# Side-chain replacements in a minibinder against phosphoserine phosphatase

The target is a phosphoserine phosphatase from Plagiorchiida, or possibly one domain of it. Its site consists of two strands flanked by helices and loops, and the 75-residue starting binder laid its first strand between the two.

Target sequence: MVRRNLICRLQRNNIHVCLVSGGLLPIVHTVAEALNVSMENVYANKLIFAEDGSYVDFDHDVPTCHSDGKARVVADLMHRFGTDIVMIGDGMTDCSACPPARFFVGFGGNVERPAVRAATEYFYTQMDDIADLFEHVGLLKT

Starting binder: QNRQIVTIFHFGDGGSSFYLEQEIEFTDDGVDVRLRYPNDDDYDFRFDFGDDYEVEEDRDVDDDEVVVDFRIRRR

Predicted structure:
């Protein structure tokens, strides 16, 4: 069980958590289940095979297979929930989703990408520092 | 009234993610995936690809990390 993680705290504070990934849906689904994130809040890629089995690609109707796909997901979520979005991520595709996301937080705890670090004032290597930021801005109760 | 703010987390599209690293390679007849994550009770994942695929799984566990290789093909 993941102890006192940021995701759990956000959910306890009635903040919606969505997973948006260029990875494979079955894998992201497993992570979502562990985090108690509903499948309707999961965006990830689906594989399609050609009818004869000779070709495989991502389903191009799924936004996350496109370079601007995360920005399109954010726009959809803003409409669906009627609220501003905070994007947390470690890559330039995450950073490029702001706008339309109101706010981008860079996470470098696993890998630190210099372009991401340079692109934001809000870059952290510890999830506890992100939690502190969210307490400061009123997203999380102290 | 509480304002609800939606938070989006990035997971694995060729780089590190918050909980696991996911490397994806397309092949002529499918896709190969390598996952890497901590060997920790909090990360005890079991992956289910459903009925749409034929999946071979190789799992390598050491003291610090789990590496799982999937070879995914059309069923």
């Amino acid at each position: 069980m993941v102890r006192r993680n940021l995701i759990c705290r956000l959910q306890r504070n009635n903040i919606h958590v969505c997973l948006v990934s260029g990875g494979l849906l079955p894998i992201v689904h497993t992570v979502a289940e562990a985090l108690n994130v509903s499948m309707e809040n999961v965006y990830a890629n689906k594989l399609i095979f050609a009818e004869d089995g000779s070709y495989v690609d991502f389903d191009h109707d799924v936004p996350t297979c496109h370079s601007d796909g995360k920005a399109r997901v954010v726009a959809d979520l803003m409409h669906r929930f009627g609220t501003d979005i905070v994007m947390i991520g470690d890559g330039m595709t995450d950073c490029s989703a702001c706008p339309p996301a109101r706010f981008f937080v860079g996470f470098g705890g696993n890998v630190e990408r210099p372009a991401v670090r340079a692109a934001t004032e809000y870059f952290y290597t510890q999830m506890d520092d992100i939690a502190d930021l969210f307490e400061h801005v009123g997203l999380l109760k102290t | 009234q509480n304002r609800q703010i939606v938070t989006i987390f990035h997971f694995g599209d060729g780089g590190s993610s918050f909980y696991l690293e996911q490397e994806i390679e397309f092949t002529d007849d499918g896709v190969d995936v390598r996952l890497r994550y901590p060997n920790d009770d909090d990360y005890d994942f079991r992956f289910d690809f459903g009925d749409d695929y034929e999946v071979e799984e190789d799992r390598d566990v050491d003291d610090d990390e789990v590496v799982v290789d999937f070879r995914i093909r059309r069923r």

All structures and binding changes here were computed, and none was checked by measurement. Each mutant was built on the running best and compared with it. Replacements are always in the binder, and the residues they touch are the target's.

## Mutant 1: F11I, I24R, D48T, R74Y

F11 had touched target L19, S21 and V31, and R74 had hydrogen-bonded to the backbone of target A50 and E51. I24 and D48 were peripheral. This variant was predicted to lose much of its affinity. No reliable pose emerged, so no single replacement could be blamed.

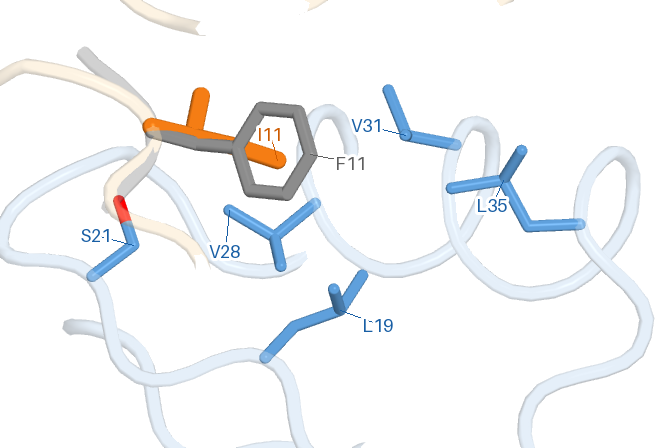
F11I near target L19, S21 and V31, with the old side chain gray, the new one orange and target residues blue. In every panel, a dashed line is a polar contact in that particular model; some don't hold up in repeat predictions, and the text doesn't count them.

## Mutant 2: I8V

I8, in the first strand, had rested against target V20, L77, I85 and M87. Here the replacement kept predicted binding steady, and it was not retained. Valine still reached V20 and M87, suggesting that a shorter branched side chain was enough.

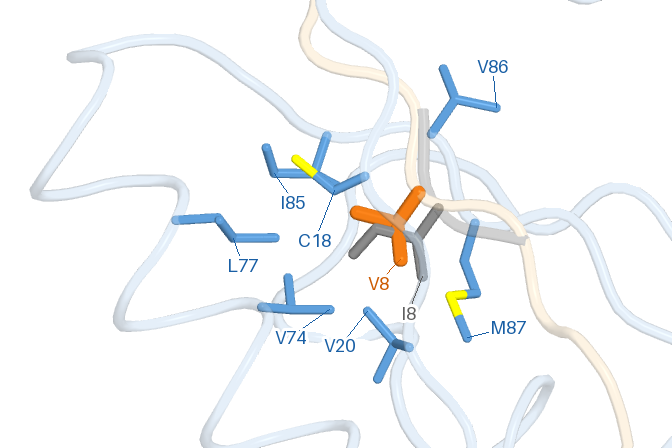
I8V beside target V20, L77, I85 and M87.

## Mutant 3: H10Y, F11I, L35F, R74W

H10 had hydrogen-bonded to target K70, D90 and D94, and L35 had touched target I27. F11 and R74 sat as in mutant 1. Swapped into the running best, these changes severely impaired modelled binding. The pose was uncertain, though tyrosine may have been too large for histidine's polar niche.

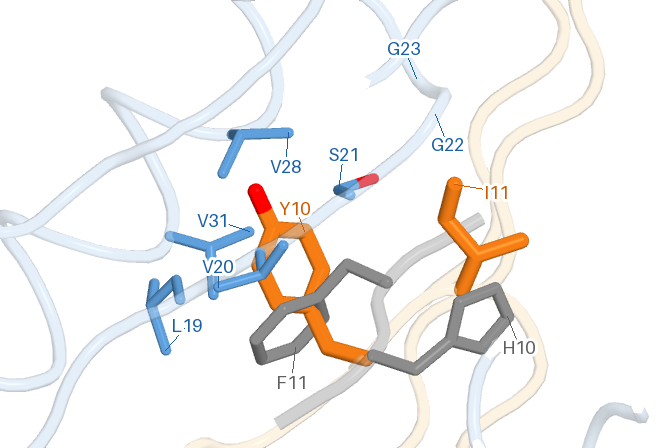
H10Y and F11I laid onto the earlier pose, near target L19, V20 and S21.

## Mutant 4: Q4L, G15D, I24N, G30Y

Q4 had made a backbone hydrogen bond to target T83, while the other three only grazed the target. Edited this way, the binder was expected to bind less strongly. L4 met target D84, I85, V86 and L139, but the pose moved and binder T7 lost its pairing with target C18. The added contact apparently did not compensate.

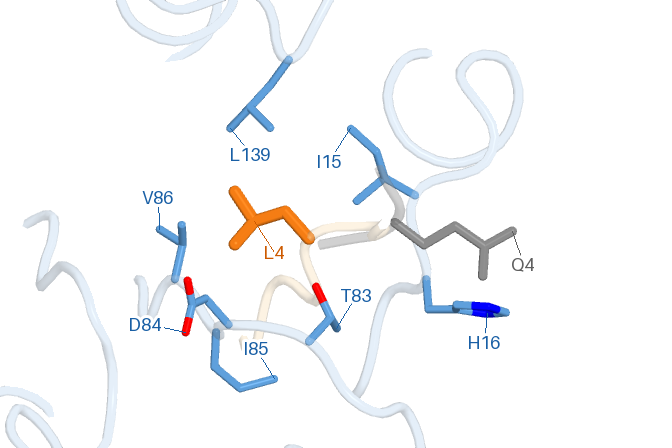
Q4L near target D84, I85, V86 and L139.

## Mutant 5: T7V

T7 had touched target L10 and I88 and paired with the backbone of H16 and C18. T7V, compared with the running best, was predicted to preserve affinity and was not kept. Valine held those contacts and added target I15, so threonine's hydroxyl seemed dispensable.

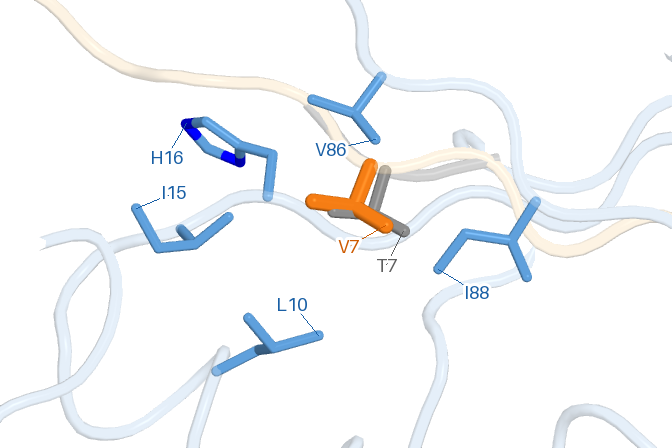
T7V among target L10, I15 and I88.

## Mutant 6: I5F, I8V, F9Y, Q22I

I5 had touched target V86 and L139, I8 the patch around M87, and F9 target I7, V17, L19 and I88. Q22 had hydrogen-bonded to the backbone of target L24. Our model estimated that the set diminished binding. The first strand was displaced, with F5 now at target F58 and Y9 hydrogen-bonding to S21. Extra bulk or a hydroxyl may have fitted its greasy groove poorly.

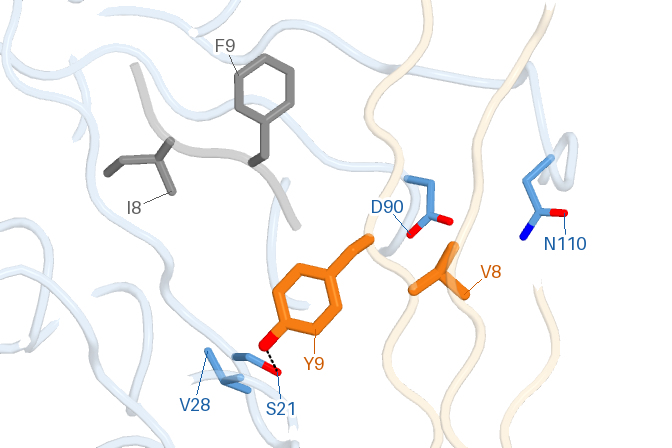
F9Y and I8V near target S21, V28 and N110, with the old binder laid onto the new pose.

## Mutant 7: G30A

G30, in a loop, had brushed target F49 and V56. The G30A variant was predicted to gain affinity and became the running best. Alanine only grazed V56, but the pose shifted: binder F11 reached target L35 and D13 reached R4, while T7 lost its pairing with C18. The contacts did not explain the gain, since mutant 4 showed some of the same changes.

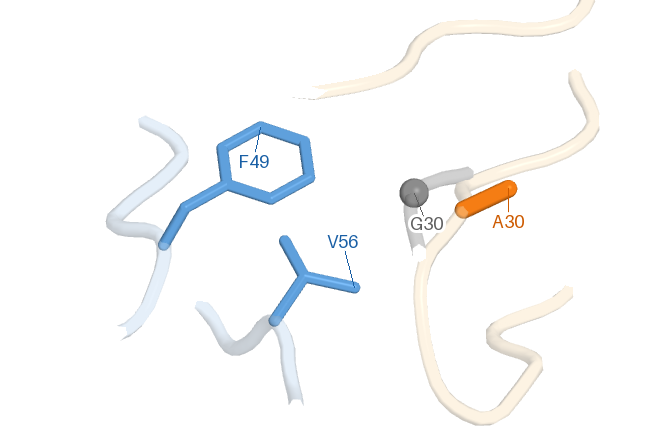
G30A near target F49 and V56.

## Mutant 8: L20I, Q22E, F47D, F49L

Q22, F47 and F49 had all leaned on target I27, with F47 also on T30 and F49 on P26. L20 had skimmed I27 and V31. Here the replacements sharply lowered predicted binding. No dependable pose remained, plausibly because two carboxylates faced a largely nonpolar helix surface.

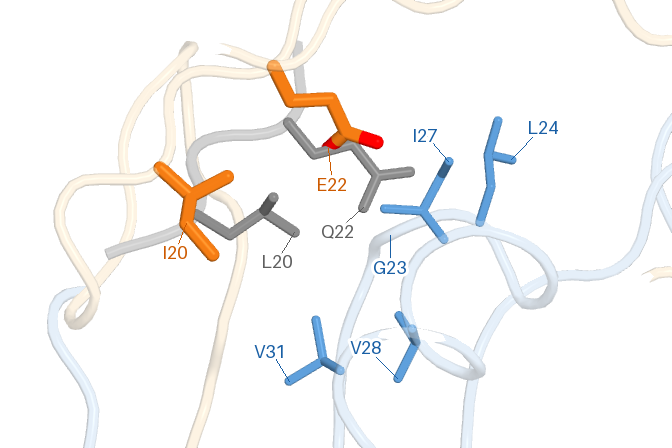
Q22E and L20I near target L24, I27 and V31.

## Mutant 9: F11I, D13K, Q22I, R46D

F11 had touched target V31 and L35, D13 target R4 and N5, and Q22 target G23, L24 and I27. R46 had grazed T30. In the running best, these changes greatly impaired computed binding. The pose moved, I11 and K13 had no lasting partners, and I22 lacked glutamine's hydrogen bond. Repulsion between K13 and target R4 may have contributed.

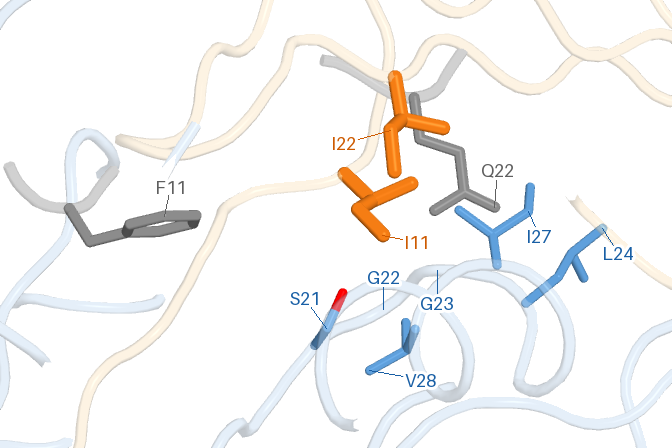
F11I and Q22I near target S21, L24 and I27, with the old binder laid onto the new pose.

## Mutant 10: I8P, F11Y, L35D, D42E

I8 had only skirted the target in this pose. F11 had touched target V31 and L35, binder L35 target I27, and D42 target M1. So edited, the binder was expected to bind far less strongly, and it could not be placed reliably. Proline lacks the amide hydrogen used in strand pairing, and aspartate suits I27 poorly, so either could have mattered.

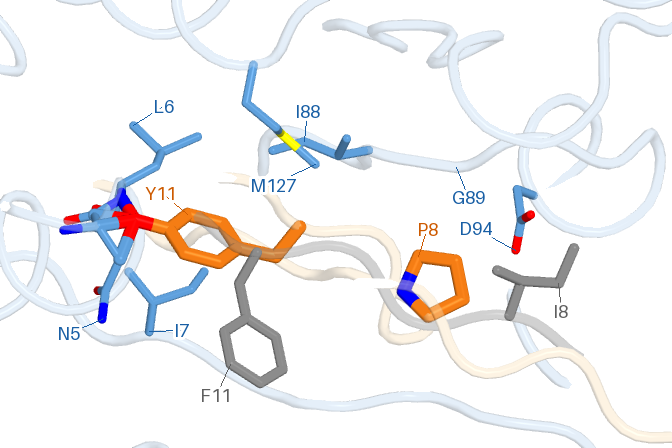
F11Y and I8P near target I7, I88 and M127.

## Mutant 11: F26M, F47Q, F70I, R73K

F26 had covered target L47, V56, D57 and F58, and F47 target I27 and T30. F70 and R73 had little or no contact. Relative to the running best, the set was predicted to reduce affinity greatly. M26 lost L47 and Q47 only brushed I27, suggesting that the rings had supplied useful nonpolar surface.

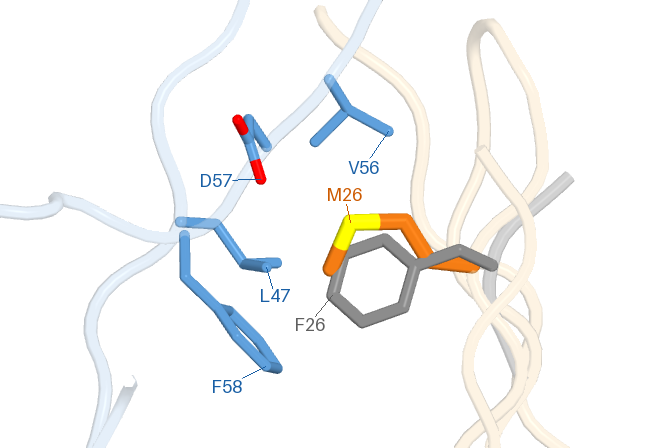
F26M beside target L47, V56, D57 and F58.

## Mutant 12: F11L, D29L, A30S, I72E

F11 had touched target V31 and L35, and I72 target L47. D29 and A30 had lain loosely near V56. Our model estimated a large loss of binding. Without a trustworthy pose the cause stayed unclear, though glutamate was an unlikely partner for L47.

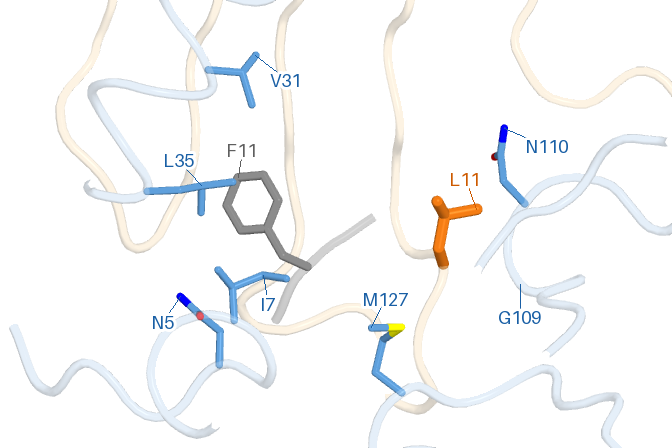
F11L laid onto the earlier pose, near target I7, V31 and L35.

## Mutant 13: Q4R, T7V, F11I, Y19F

Q4 and Y19 had lacked stable partners, T7 had touched target G22, and F11 target V31 and L35. This variant was predicted to gain affinity and became the running best.

The pose shifted, restoring the pairing of position 7 with target H16 and C18. R4 hydrogen-bonded through its backbone to T83, and I11 paired with V20. F19 settled against target R3, I7, V31 and L35, partly where F11 had been. The smaller I11 may have made room for F19, which could explain why F11I fared differently here, but no replacement was isolated.

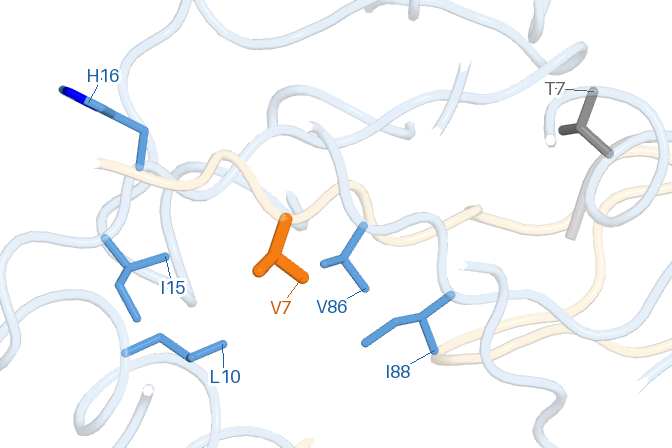
T7V near target L10, H16 and I88, with the old binder laid onto the new pose.

## Mutant 14: I5N

I5 had rested on target V86 and L139. Here I5N kept modelled binding steady and was not retained. N5 gave up that packing and paired with the backbone of target H16, so this end of the strand seemed not to need a greasy side chain.

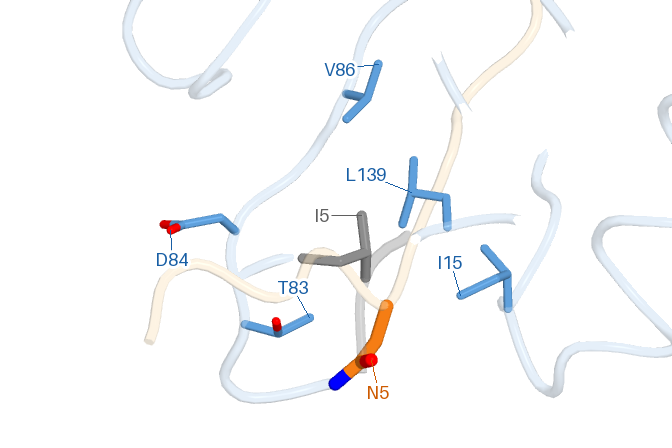
I5N near target I15, V86 and L139.

## Mutant 15: D42E

D42, in a loop, had hydrogen-bonded to target M1 and R4. Swapped into the running best, D42E did not alter predicted binding and was set aside. E42 merely grazed target R3, so aspartate's contacts had apparently contributed little.

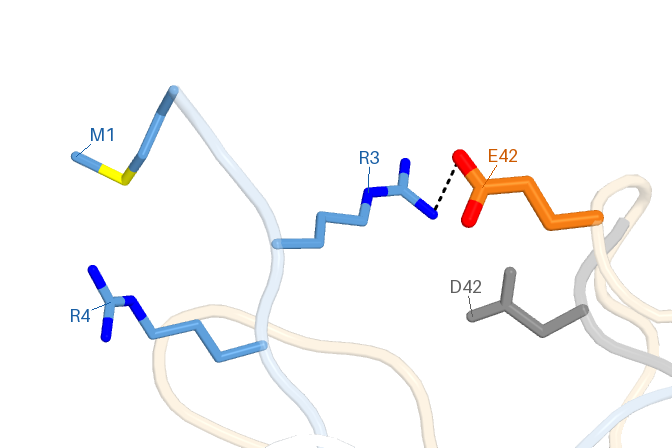
D42E near target M1, R3 and R4.

## Mutant 16: Y43F

Y43 had touched target M1 and hydrogen-bonded to R3. With Y43F, the binder was expected to bind just as strongly, and the running best stayed unchanged. F43 lay against R3, suggesting that the hydroxyl was optional.

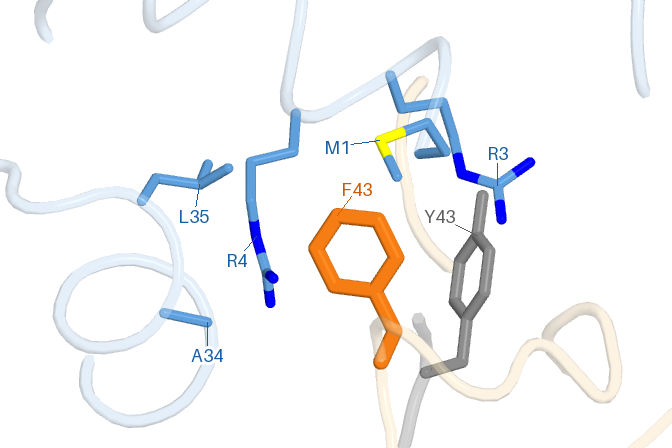
Y43F near target M1, R3 and R4.

## Mutant 17: I8V, L35I, D42E, Y43F

I8 had filled the patch including target C18, V20, L77 and M87, and binder L35 had touched I27. D42 and Y43 had held the target's N-terminus. Compared with the running best, the set was predicted to enhance affinity, and all four were carried forward.

V8 kept its strand pairing and I35 stayed on I27. E42 hydrogen-bonded to the backbone of target V2, R3 and R4, and both it and binder D40 formed salt bridges with R3. F43 extended to target A34 and L35. I8V, D42E and Y43F had each been neutral alone, so the gain may have been cooperative or due to L35I, which was never tested singly.

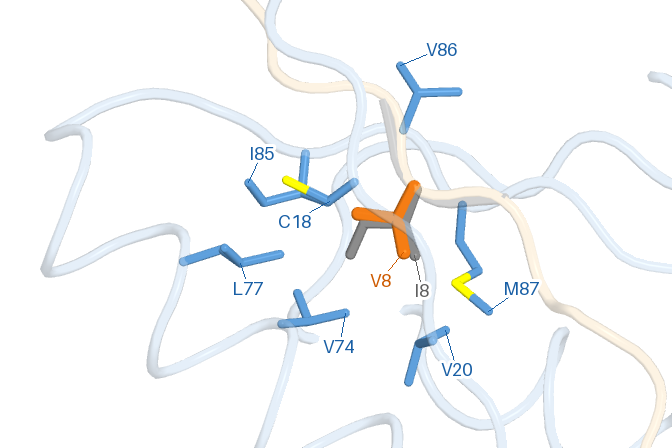
I8V beside target C18, V20, I85 and M87.

## Mutant 18: G15Y, S16D, E42V, R74Y

G15 had lain near target D90 and R113, and S16 on V111. E42 had gripped the target's N-terminus, and R74 the backbone of A50 and E51. Our model estimated that these replacements greatly diminished binding. Y15 reached V111 and D16 made backbone hydrogen bonds to D90 and N110, but V42 and Y74 lost their predecessors' polar bonds, which probably cost more.

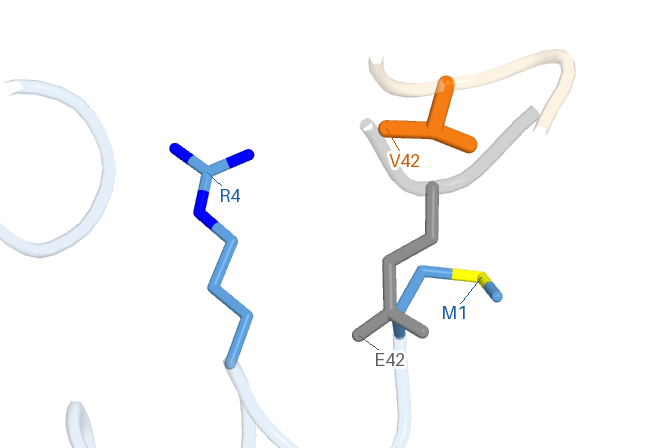
E42V near target M1 and R4, with the old binder laid onto the new pose.

## Mutant 19: F18I, F26Y, F47Y, Y53I

F18 had nestled among target R3, I88, F107, M127 and I130. F26 had spanned target L47 and V56 to F58, F47 had touched I27 and T30, and Y53 target F49. This variant was predicted to lose much of its affinity. I18 no longer reached I130, Y26 kept only F58, and Y47 slid to P26, while I53 stayed on F49. Lost nonpolar packing was the likely cause.

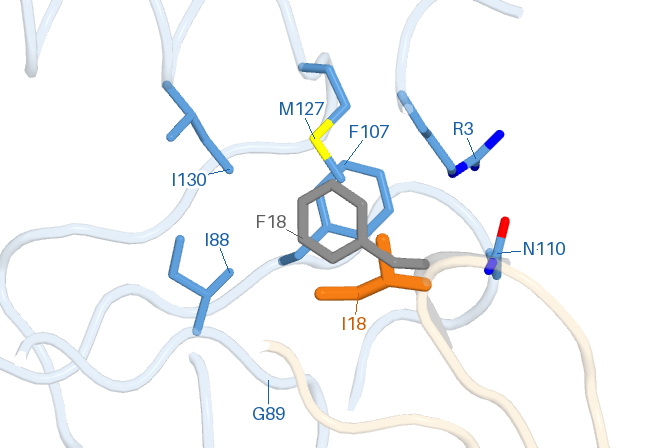
F18I among target I88, F107, M127 and I130.

## What this target wants from a binder

Mutant 17 was the overall best, with a confidently modelled interface and predicted binding far better than the start. It carried Q4R, T7V, I8V, F11I, Y19F, G30A, L35I, D42E and Y43F.

Final binder: QNRRIVVVFHIGDGGSSFFLEQEIEFTDDAVDVRIRYPNDDEFDFRFDFGDDYEVEEDRDVDDDEVVVDFRIRRR

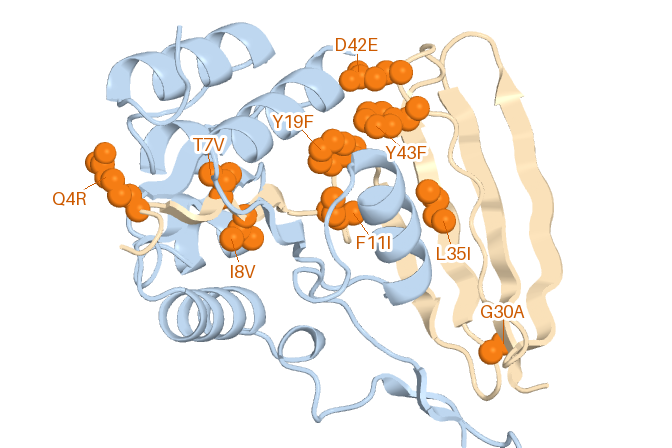
The final complex, with the target pale blue, the binder pale orange and side chains that differ from the start as orange spheres.

The predictions favored a binder strand, residues 6 to 11, paired with target H16 to V20 on one side and D84 to I88 on the other. Compact branched side chains suited positions 6, 7 and 8, as did isoleucine at 11 alongside F19. F9 supplied a nonpolar ring, and H10 a polar partner for target K70 and D94.

Around that strand, they favored phenylalanines: binder F18 at target F107 and M127, F19 and F43 at the patch around L35, F26 at L47 and F58, and F47 and F49 at I27. Binder E42 and D40 complemented target R3, while Q22 and R74 bonded to exposed target backbone. Alanine was preferred to glycine at 30.

They disfavored proline in the pairing strand, charges facing I27 or L47, more polar or smaller substitutes for F26 and F47, and aromatics in place of R74. These cautions all came from mutants with several replacements, so each remains an inference.